# Design review of a minibinder for UPF0310 protein SSO2595

The starting design is a 70-residue minibinder that rests its first two helices against a loop-rich face of UPF0310 protein SSO2595, from Sulfolobales. All structures and binding effects described here are computed, not measured.

Target sequence: MTYWLVPIQEDMWDVIRDKGIYGYKENLEEFIKEGDYIIIYVSKYYAKRYGGKIVGIVKVLSNWYEDQTPIYPEETVRNKGIYIYRVKVEPVVIGECDMKKILDKIRFIEDKGQIAKYLRNAPANLKRPIPESDAKIVEECLKESLLNI

Starting design: QLNMTPAEAKALVQKAFGLMYEDFMEENKGKPGLTLDDFRKFVEDIIKDLGYLISPALFEEVVQEFRPKF

A model of the two together, with the target as the first chain:
């Protein structure tokens, strides 16, 4: 059981959360396994609401499979499979955790002057497991966001 | 559906590249001799990684708006 972090475009979150599918353009089956957890980070560049935030942790429920059916907004607009390597997922916690709030505490971003380097949606970043201590900090941050005052 | 006027599309790209410029400068803080081409490559990598769809003409038009900063 391993934690992973993936950056997404904001408009993918509804599909991941509501349809229970995470997809990527390359096969990640040697890394992210059934029973693992994925921390979902929303890229800030084209985001309106969740940019720069972690929005959830999801549990991987299946092995990887290929499916070219358009389900993500970019895919439906283009009528073309793009994120065709997919796993079934289930949200285990949902919230809004601003990355800046936890940046000083997490270990997987070692150089705090190079944050964007660690949050690119590149294969090298998606193949690096997240320390369990960092995942716990993320989970606490997400749960605190649910305590509206 | 992502139907936008050309002006709306350009405004979104300008905002996104502005945020990318901030990250570029932070990552290269203290490095002398940064060029527009260095920034262009940084932006190209992000667009490729995140799968953004930007026409080549619009990409170049907006990237060139950053030339005075170099």
């Amino acid at each position: 059981m391993t934690y992973w972090l993936v950056p997404i475009q904001e408009d993918m979150w509804d599909v991941i959360r509501d349809k229970g599918i995470y997809g990527y353009k390359e096969n990640l089956e040697e890394f992210i396994k059934e029973g693992d957890y994925i921390i979902i980070y929303v890229s800030k560049y084209y985001a309106k609401r969740y940019g720069g935030k972690i929005v959830g942790i999801v549990k991987v429920l299946s092995n990887w499979y290929e499916d070219q059916t358009p389900i993500y907004p970019e895919e439906t607009v283009r009528n073309k499979g793009i994120y065709i390597y997919r796993v079934k997922v289930e949200p285990v916690v949902i919230g809004e955790c601003d990355m800046k709030k936890i940046l000083d505490k997490i270990r997987f971003i070692e150089d705090k002057g190079q944050i964007a380097k660690y949050l690119r949606n590149a294969p090298a970043n998606l193949k690096r497991p997240i320390p369990e201590s960092d995942a716990k900090i993320v989970e606490e941050c997400l749960k605190e966001s649910l305590l509206n005052i | 559906q992502l139907n936008m006027t050309p002006a709306e599309a350009k405004a979104l790209v300008q905002k996104a590249f502005g945020l990318m410029y901030e990250d570029f400068m932070e990552e290269n803080k203290g490095k002398p001799g940064l060029t527009l081409d260095d920034f262009r490559k940084f932006v190209e990598d992000i667009i490729k990684d995140l799968g953004y769809l930007i026409s080549p003409a619009l990409f170049e038009e907006v990237v060139q708006e950053f030339r005075p900063k170099f």

On binder helix 1, Ala16, Leu19, Met20 and Asp23 gather around target Tyr45, while Asp23 and Glu27 form salt bridges with target Lys44 and Arg120, respectively. Helix 2 brings Ile46 and Leu50 against the same tyrosine and sets Asp49 beside target Asn121. The binder loop that follows reaches target Tyr46 and Arg78. Each trial alters the working design, the best variant up to that point, and is compared with it.

## Trial 1: D23Y+L53Y

Binder Asp23 pairs with target Lys44, hydrogen-bonds to Tyr45 and touches Ala116, while binder Leu53 lies against target Arg78. With tyrosine at both positions, predicted affinity is far lower, and the pair is dropped. The model cannot place the variant reliably. Losing the aspartate's polar contacts is a plausible cause, though this trial cannot separate the replacements.

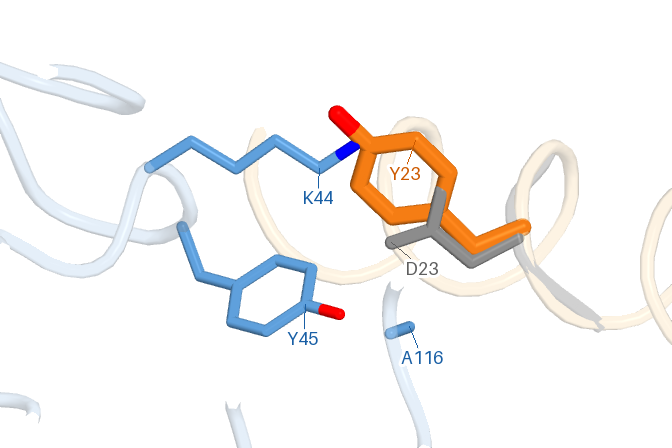
D23Y overlaid on the earlier pose, with the old side chain gray, the new one orange and target Lys44, Tyr45 and Ala116 blue. The close-ups each come from a single predicted structure, whose polar contacts are dashed; the text follows the consensus of the predictions, so the two can differ.

## Trial 2: D23I

Isoleucine replaces binder Asp23, the helix 1 partner of target Lys44 and Tyr45. The variant is far less likely to bind, by the model, so aspartate stays. No dependable pose emerges. A hydrocarbon side chain can form neither the salt bridge nor the hydrogen bond, which probably explains the loss.

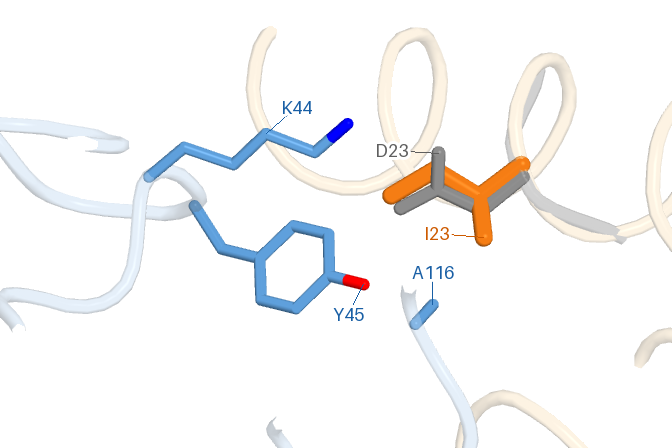
D23I overlaid on the earlier pose, beside target Lys44, Tyr45 and Ala116.

## Trial 3: E27R

Binder Glu27, a turn beyond Asp23, pairs with target Arg120, touches Gln114 and hydrogen-bonds to the Lys117 backbone. Arginine here is computed to be strongly unfavorable and is not kept. Its placement is uncertain, but reversing the charge likely turns attraction to this basic patch into repulsion.

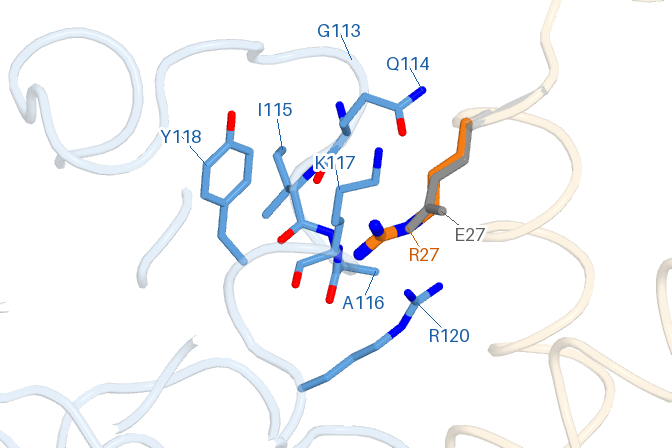
E27R overlaid on the earlier pose, near target Gln114, Lys117 and Arg120.

## Trial 4: L19Q

Binder Leu19, on helix 1, leans against target Tyr45. With glutamine there, predicted affinity is essentially unchanged, and the working design keeps leucine. Gln19 still meets the ring; elsewhere, binder Ile46 gains target Arg120 and binder Leu50 loses target Ser43. Glutamine's methylene groups may supply all the packing this position needs.

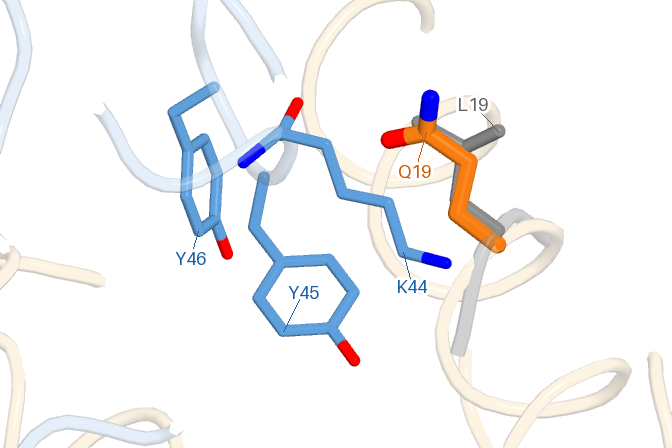
L19Q beside target Lys44, Tyr45 and Tyr46.

## Trial 5: D49A

Binder Asp49, late in helix 2, sits against target Asn121 and Ala122, with its backbone hydrogen-bonded to the asparagine. Alanine makes binding far less likely, by the model, and is rejected. The complex has no trustworthy geometry. Since alanine retains the backbone groups, the side chain seems to matter, perhaps through its fit or its charge near target Lys25.

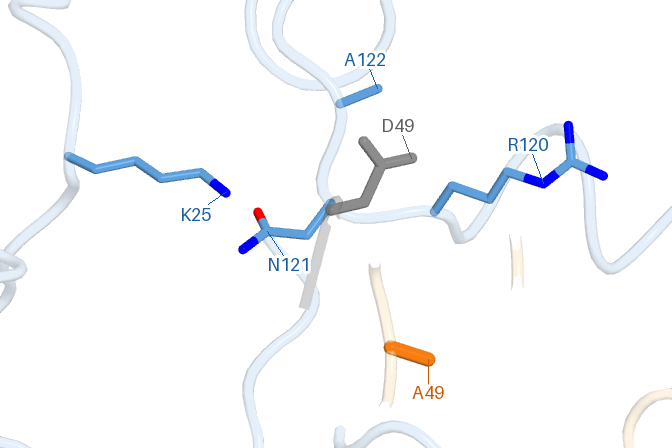
D49A overlaid on the earlier pose, near target Lys25, Arg120, Asn121 and Ala122.

## Trial 6: D23Y

Tyrosine replaces binder Asp23 on its own, removing the carboxylate that engages target Lys44 and Tyr45. Predicted affinity falls steeply, and Asp23 remains. The binder again lacks a reliable placement, so this replacement suffices for a loss like that in trial 1. Both isoleucine and tyrosine are larger and uncharged, suggesting a need for a short acidic group.

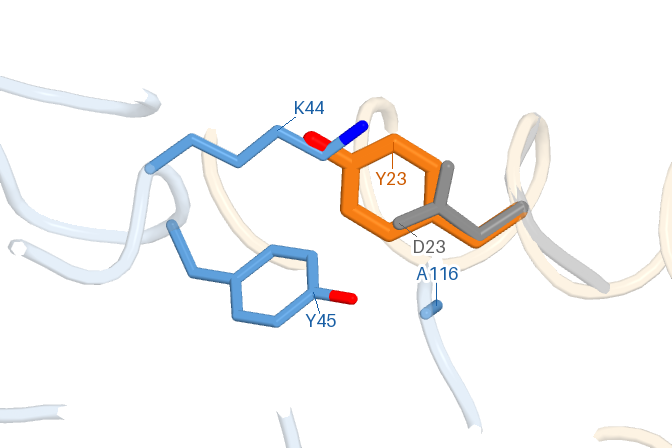
D23Y alone, overlaid on the earlier pose beside target Lys44, Tyr45 and Ala116.

## Trial 7: A16S

Binder Ala16, on helix 1, nestles against target Tyr45 and Tyr46. Serine is computed to be favorable, and A16S enters the working design. Ser16 still touches target Tyr46 and now hydrogen-bonds to its backbone, a likely benefit of adding a hydroxyl with little bulk.

Other contacts rearrange too. Binder Met20, Ile46 and Asp49 gain target Tyr46, Arg120 and a salt bridge to Lys25, respectively. Binder Leu50 leaves target Ser43 and Asn121, and binder Tyr52 leaves target Gln9.

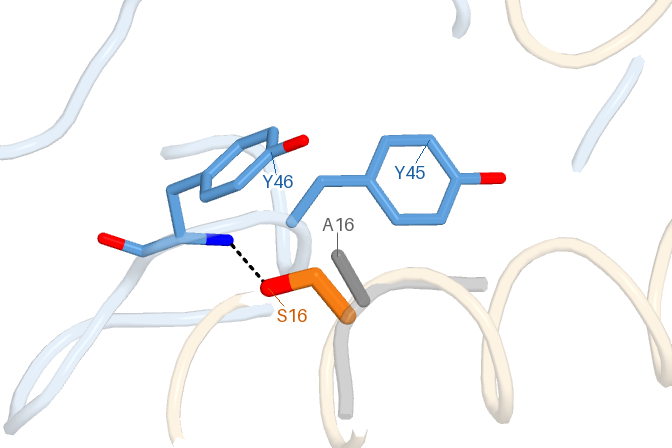
A16S beside target Tyr45 and Tyr46.

## Trial 8: D49Y

Binder Asp49 now pairs with target Lys25 as well as meeting Asn121. Tyrosine in its place gives much lower predicted affinity and is discarded. The model settles on no clear pose. As both a smaller and a larger neutral residue fare badly, lost charge is a plausible common cause.

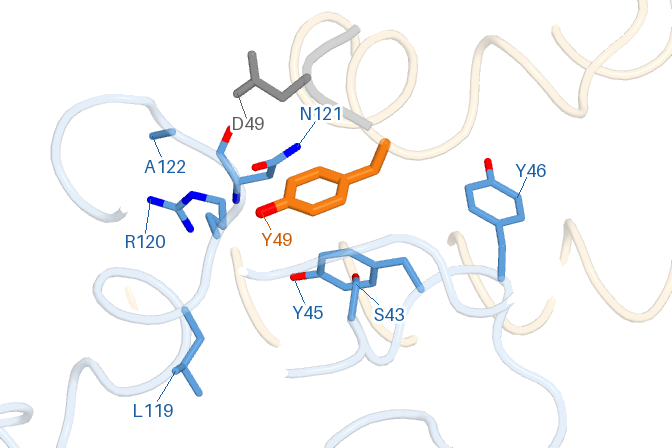
D49Y overlaid on the earlier pose, near target Ser43, Tyr45, Arg120 and Asn121.

## Trial 9: M4D+Y52V

Binder Met4, in the N-terminal loop, only grazes target Lys48, and binder Tyr52, in the loop after helix 2, rests on target Tyr46. The double variant is more likely to bind, by the model, and both replacements carry forward.

Asp4 forms a salt bridge with target Lys48, and Val52 keeps the contact with target Tyr46. Binder Gln1 gains a hydrogen bond to that tyrosine's backbone, binder Leu53 reaches target Val77, and binder Leu50 trades target Tyr45 and Tyr83 for Ser43. The new charge pair may help, but neither replacement can be credited alone.

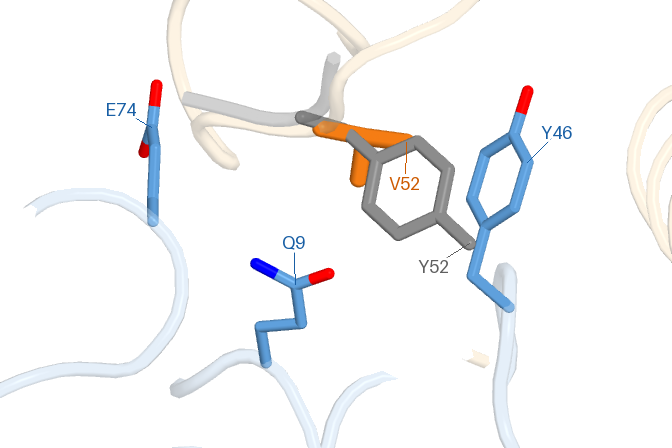
Y52V near target Gln9, Tyr46 and Glu74.

## Trial 10: Q1S

Serine replaces binder Gln1, which hydrogen-bonds to the backbone of target Tyr46. The computed effect is about neutral, so glutamine stays. Ser1 loses the bond and merely brushes target Lys48. A hydrogen bond from a presumably mobile chain end appears to be worth little.

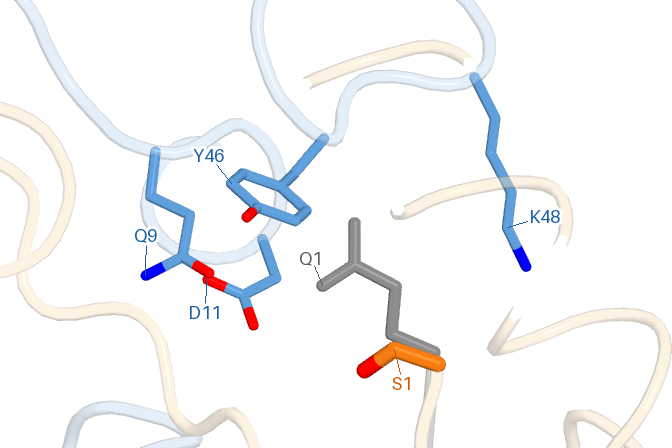
Q1S near target Gln9, Asp11, Tyr46 and Lys48.

## Trial 11: F17M+D49K

Binder Phe17, on helix 1, scarcely reaches target Tyr46, while binder Asp49 lies against target Asn121 and bonds through its backbone to that residue and Lys25. The pair is computed to be highly unfavorable and is set aside. New contacts cannot be assigned with confidence. Placing a lysine near target Lys25 is the likelier problem, although F17M may contribute.

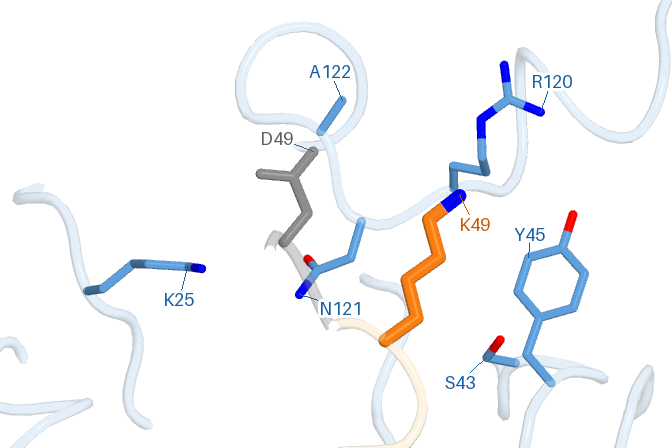
D49K overlaid on the earlier pose, near target Lys25, Arg120 and Asn121.

## Trial 12: D49Q+V52Y

Glutamine replaces binder Asp49 beside target Lys25 and Asn121, and binder Val52, against target Tyr46, reverts to tyrosine. Predicted affinity is far lower, leaving the working design unchanged. No credible pose results. Earlier designs accommodate Tyr52, so suspicion falls on the longer, neutral Gln49, though its effect is not isolated.

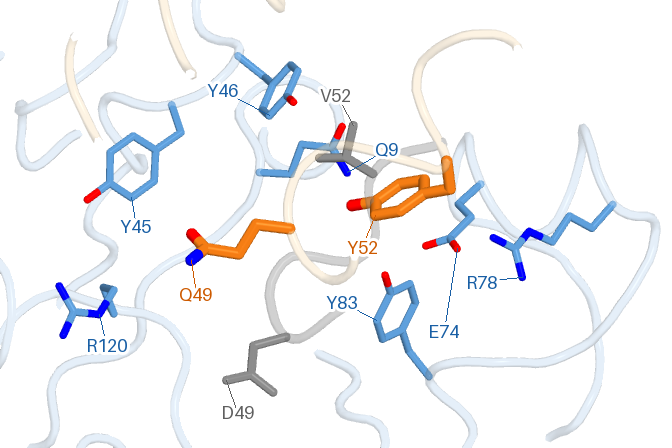
D49Q+V52Y overlaid on the earlier pose, near target Gln9, Tyr46, Glu74 and Arg120.

## Trial 13: E27R+L53F

Binder Glu27 pairs with target Arg120 and touches Gln114; binder Leu53 lies across target Glu74, Val77 and Arg78. By the model, this variant is much less likely to bind, and neither replacement is kept.

Arg27 puts a positive charge close to target Arg120, and Phe53 only skims target Arg78. Binder Phe42 and Ile46 lose target Arg120, and binder Lys48 loses its backbone bond to target Lys25, though binder Leu50 gains target Tyr46. Repulsion could account for the result, given trial 3, so the cost of L53F remains uncertain.

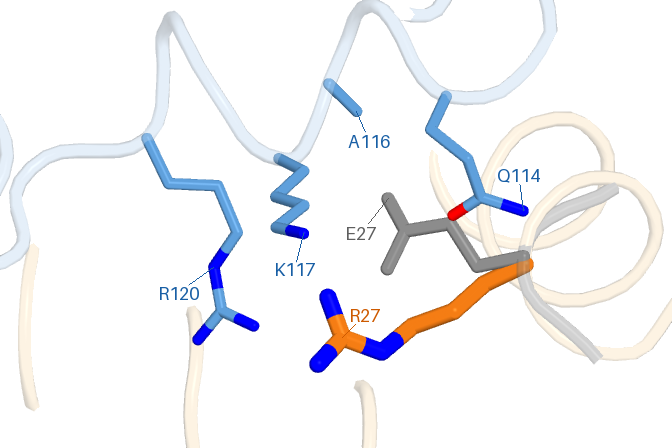
E27R beside target Gln114, Ala116, Lys117 and Arg120.

## Trial 14: E27K

Lysine replaces binder Glu27, the acidic partner of target Arg120. Predicted affinity drops sharply, and glutamate stays. Lys27 finds no lasting contact and the binder shifts, separating its Ile46 from target Arg120 and its Leu50 from target Gln9 and Ser43. The agreement with arginine points to charge as the cause.

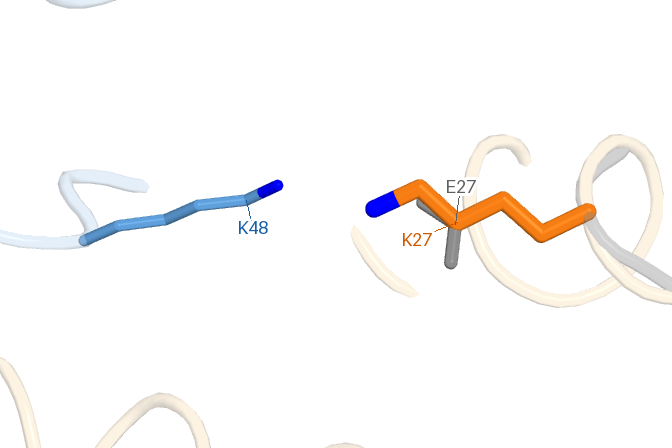
E27K with the old binder overlaid on the new pose and target Lys48 drawn.

## Trial 15: D49Q+G51Y

Both binder residues hydrogen-bond through their backbones, Asp49 to target Lys25 and Asn121, and loop residue Gly51 to target Gln9. Replacing them is computed to be very unfavorable, and both originals remain. The variant cannot be positioned with any certainty. Beyond the lost charge, tyrosine may strain a turn that suits glycine, but the two effects are confounded.

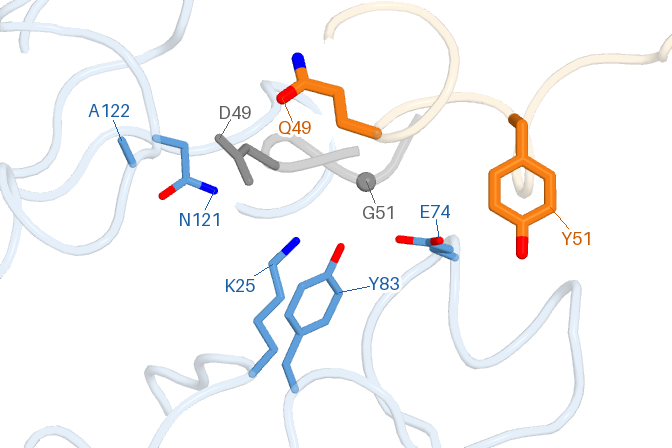
D49Q+G51Y overlaid on the earlier pose, near target Lys25, Glu74, Tyr83 and Asn121.

## Trial 16: I47F+D49Y

Two residues of binder helix 2 become aromatic: Ile47, in marginal contact with target Tyr46, and Asp49, beside target Lys25 and Asn121. Binding becomes far less likely, by the model, and the pair is dropped. The pose is unresolved. D49Y alone does comparable harm in trial 8, so little can be inferred about I47F.

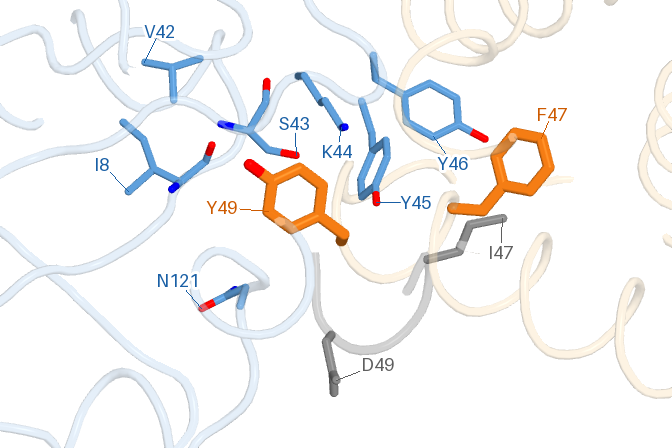
I47F+D49Y overlaid on the earlier pose, near target Ser43, Tyr45, Tyr46 and Asn121.

## Trial 17: L50F+K69L

Binder Leu50 ends helix 2 against target Gln9 and Ser43, while binder Lys69, on helix 3, has no regular target contact. Predicted affinity is lower for the pair, which is not adopted.

Phe50 adds target Pro7, Ile8 and Asn121 and bonds through its backbone to target Tyr83; Leu69 stays out of the interface. Binder Glu26 gains target Gly113, but binder Phe42 and Ile46 lose target Arg120. The larger ring may gain local contacts by displacing helix 2, although an effect of K69L cannot be excluded.

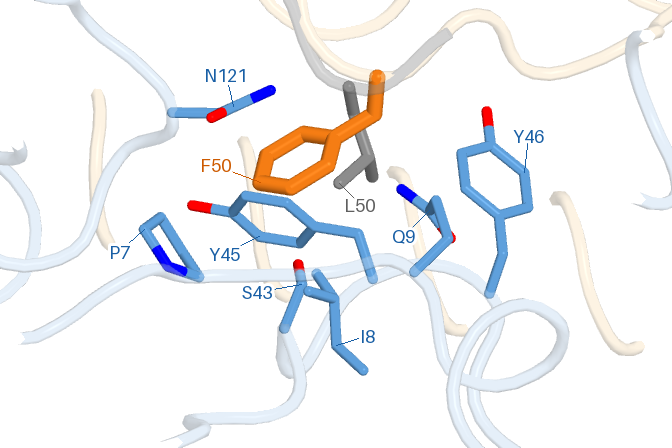
L50F among target Pro7, Ile8, Gln9, Ser43 and Asn121.

## Trial 18: L12Y+E26K

On binder helix 1, Leu12 rests against target Tyr46, and Glu26 lightly touches target Gly113 and Gln114. The combination is computed to be unfavorable and is left out. Tyr12 meets target Lys48 instead, Lys26 remains peripheral, and binder Gln1 loses its bond to target Tyr46. Poorer cover of that tyrosine or added positive charge near a basic surface could be responsible.

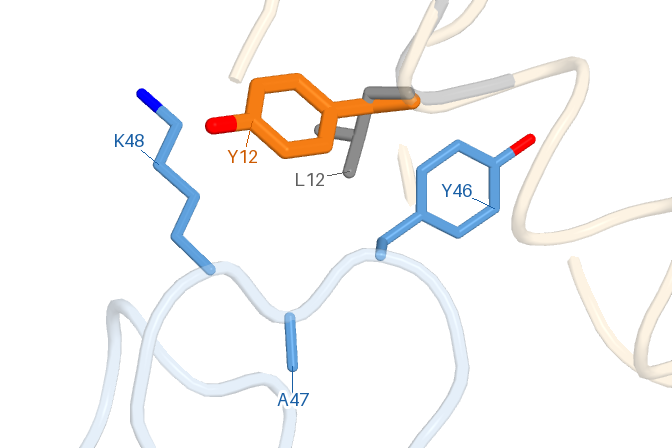
L12Y beside target Tyr46, Ala47 and Lys48.

## Trial 19: V13A

Binder Val13, on helix 1, makes only glancing contact with target Tyr46. Alanine gives higher predicted affinity and joins the working design. Ala13 is just as marginal, while binder Leu50 gains target Ile8 and binder Glu27 loses its packing against target Gln114. These contacts do not clearly explain the gain; alanine's greater helix propensity may contribute.

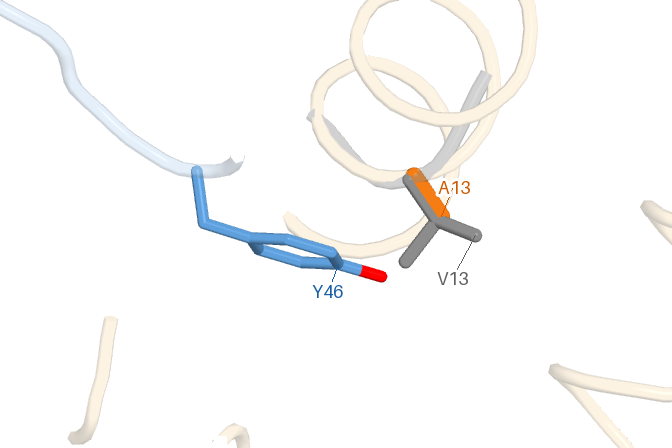
V13A beside target Tyr46.

## The final design: M4D+V13A+A16S+Y52V

The variant from trial 19 ranks highest in the series. Its predicted affinity is far higher than that of the start, and its interface is modelled with confidence.

Final design: QLNDTPAEAKALAQKSFGLMYEDFMEENKGKPGLTLDDFRKFVEDIIKDLGVLISPALFEEVVQEFRPKF

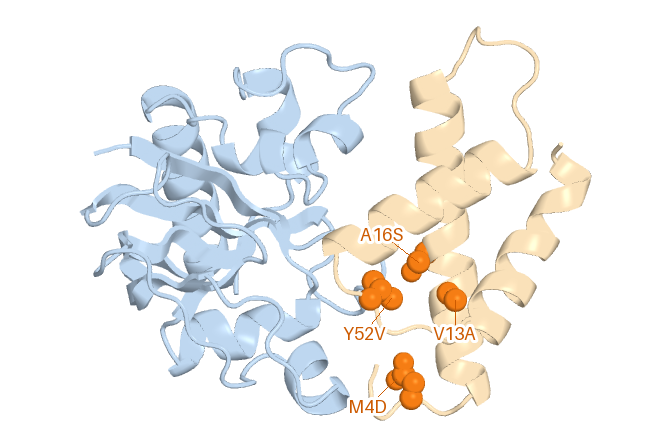
The whole final complex, with the target pale blue, the binder pale orange and side chains that differ from the start as orange spheres.

## What this target wants from a binder

The predictions favor acidic side chains facing the target's basic loops. Binder Asp23 engages target Lys44 and Tyr45, binder Glu27 pairs with target Arg120, and binder Asp49 fits beside target Asn121 and Lys25. Every variant altering one of these has far lower predicted affinity. Binder Asp4 extends the pattern to target Lys48, though it is favored only in combination with Val52.

Around target Tyr45 and Tyr46, the modelled interface is largely nonpolar, built from binder Leu12, Leu19, Met20, Ile46 and Val52, with a small hydroxyl at position 16 reaching the target backbone. Binder Phe42 and Ile46 also cover target Arg120, while binder Leu50 and Leu53 sit against target Ser43 and Val77, respectively. Alanine is preferred to valine at binder position 13, and Ser1 and Gln19 are tolerated.

The predictions argue against positive charge at binder position 27 and against giving up aspartate at 23 or 49. Aromatic replacements at 12, 47, 50, 51 and 53 also deserve caution, although each appears only in an unfavorable pair and its separate cost is unknown.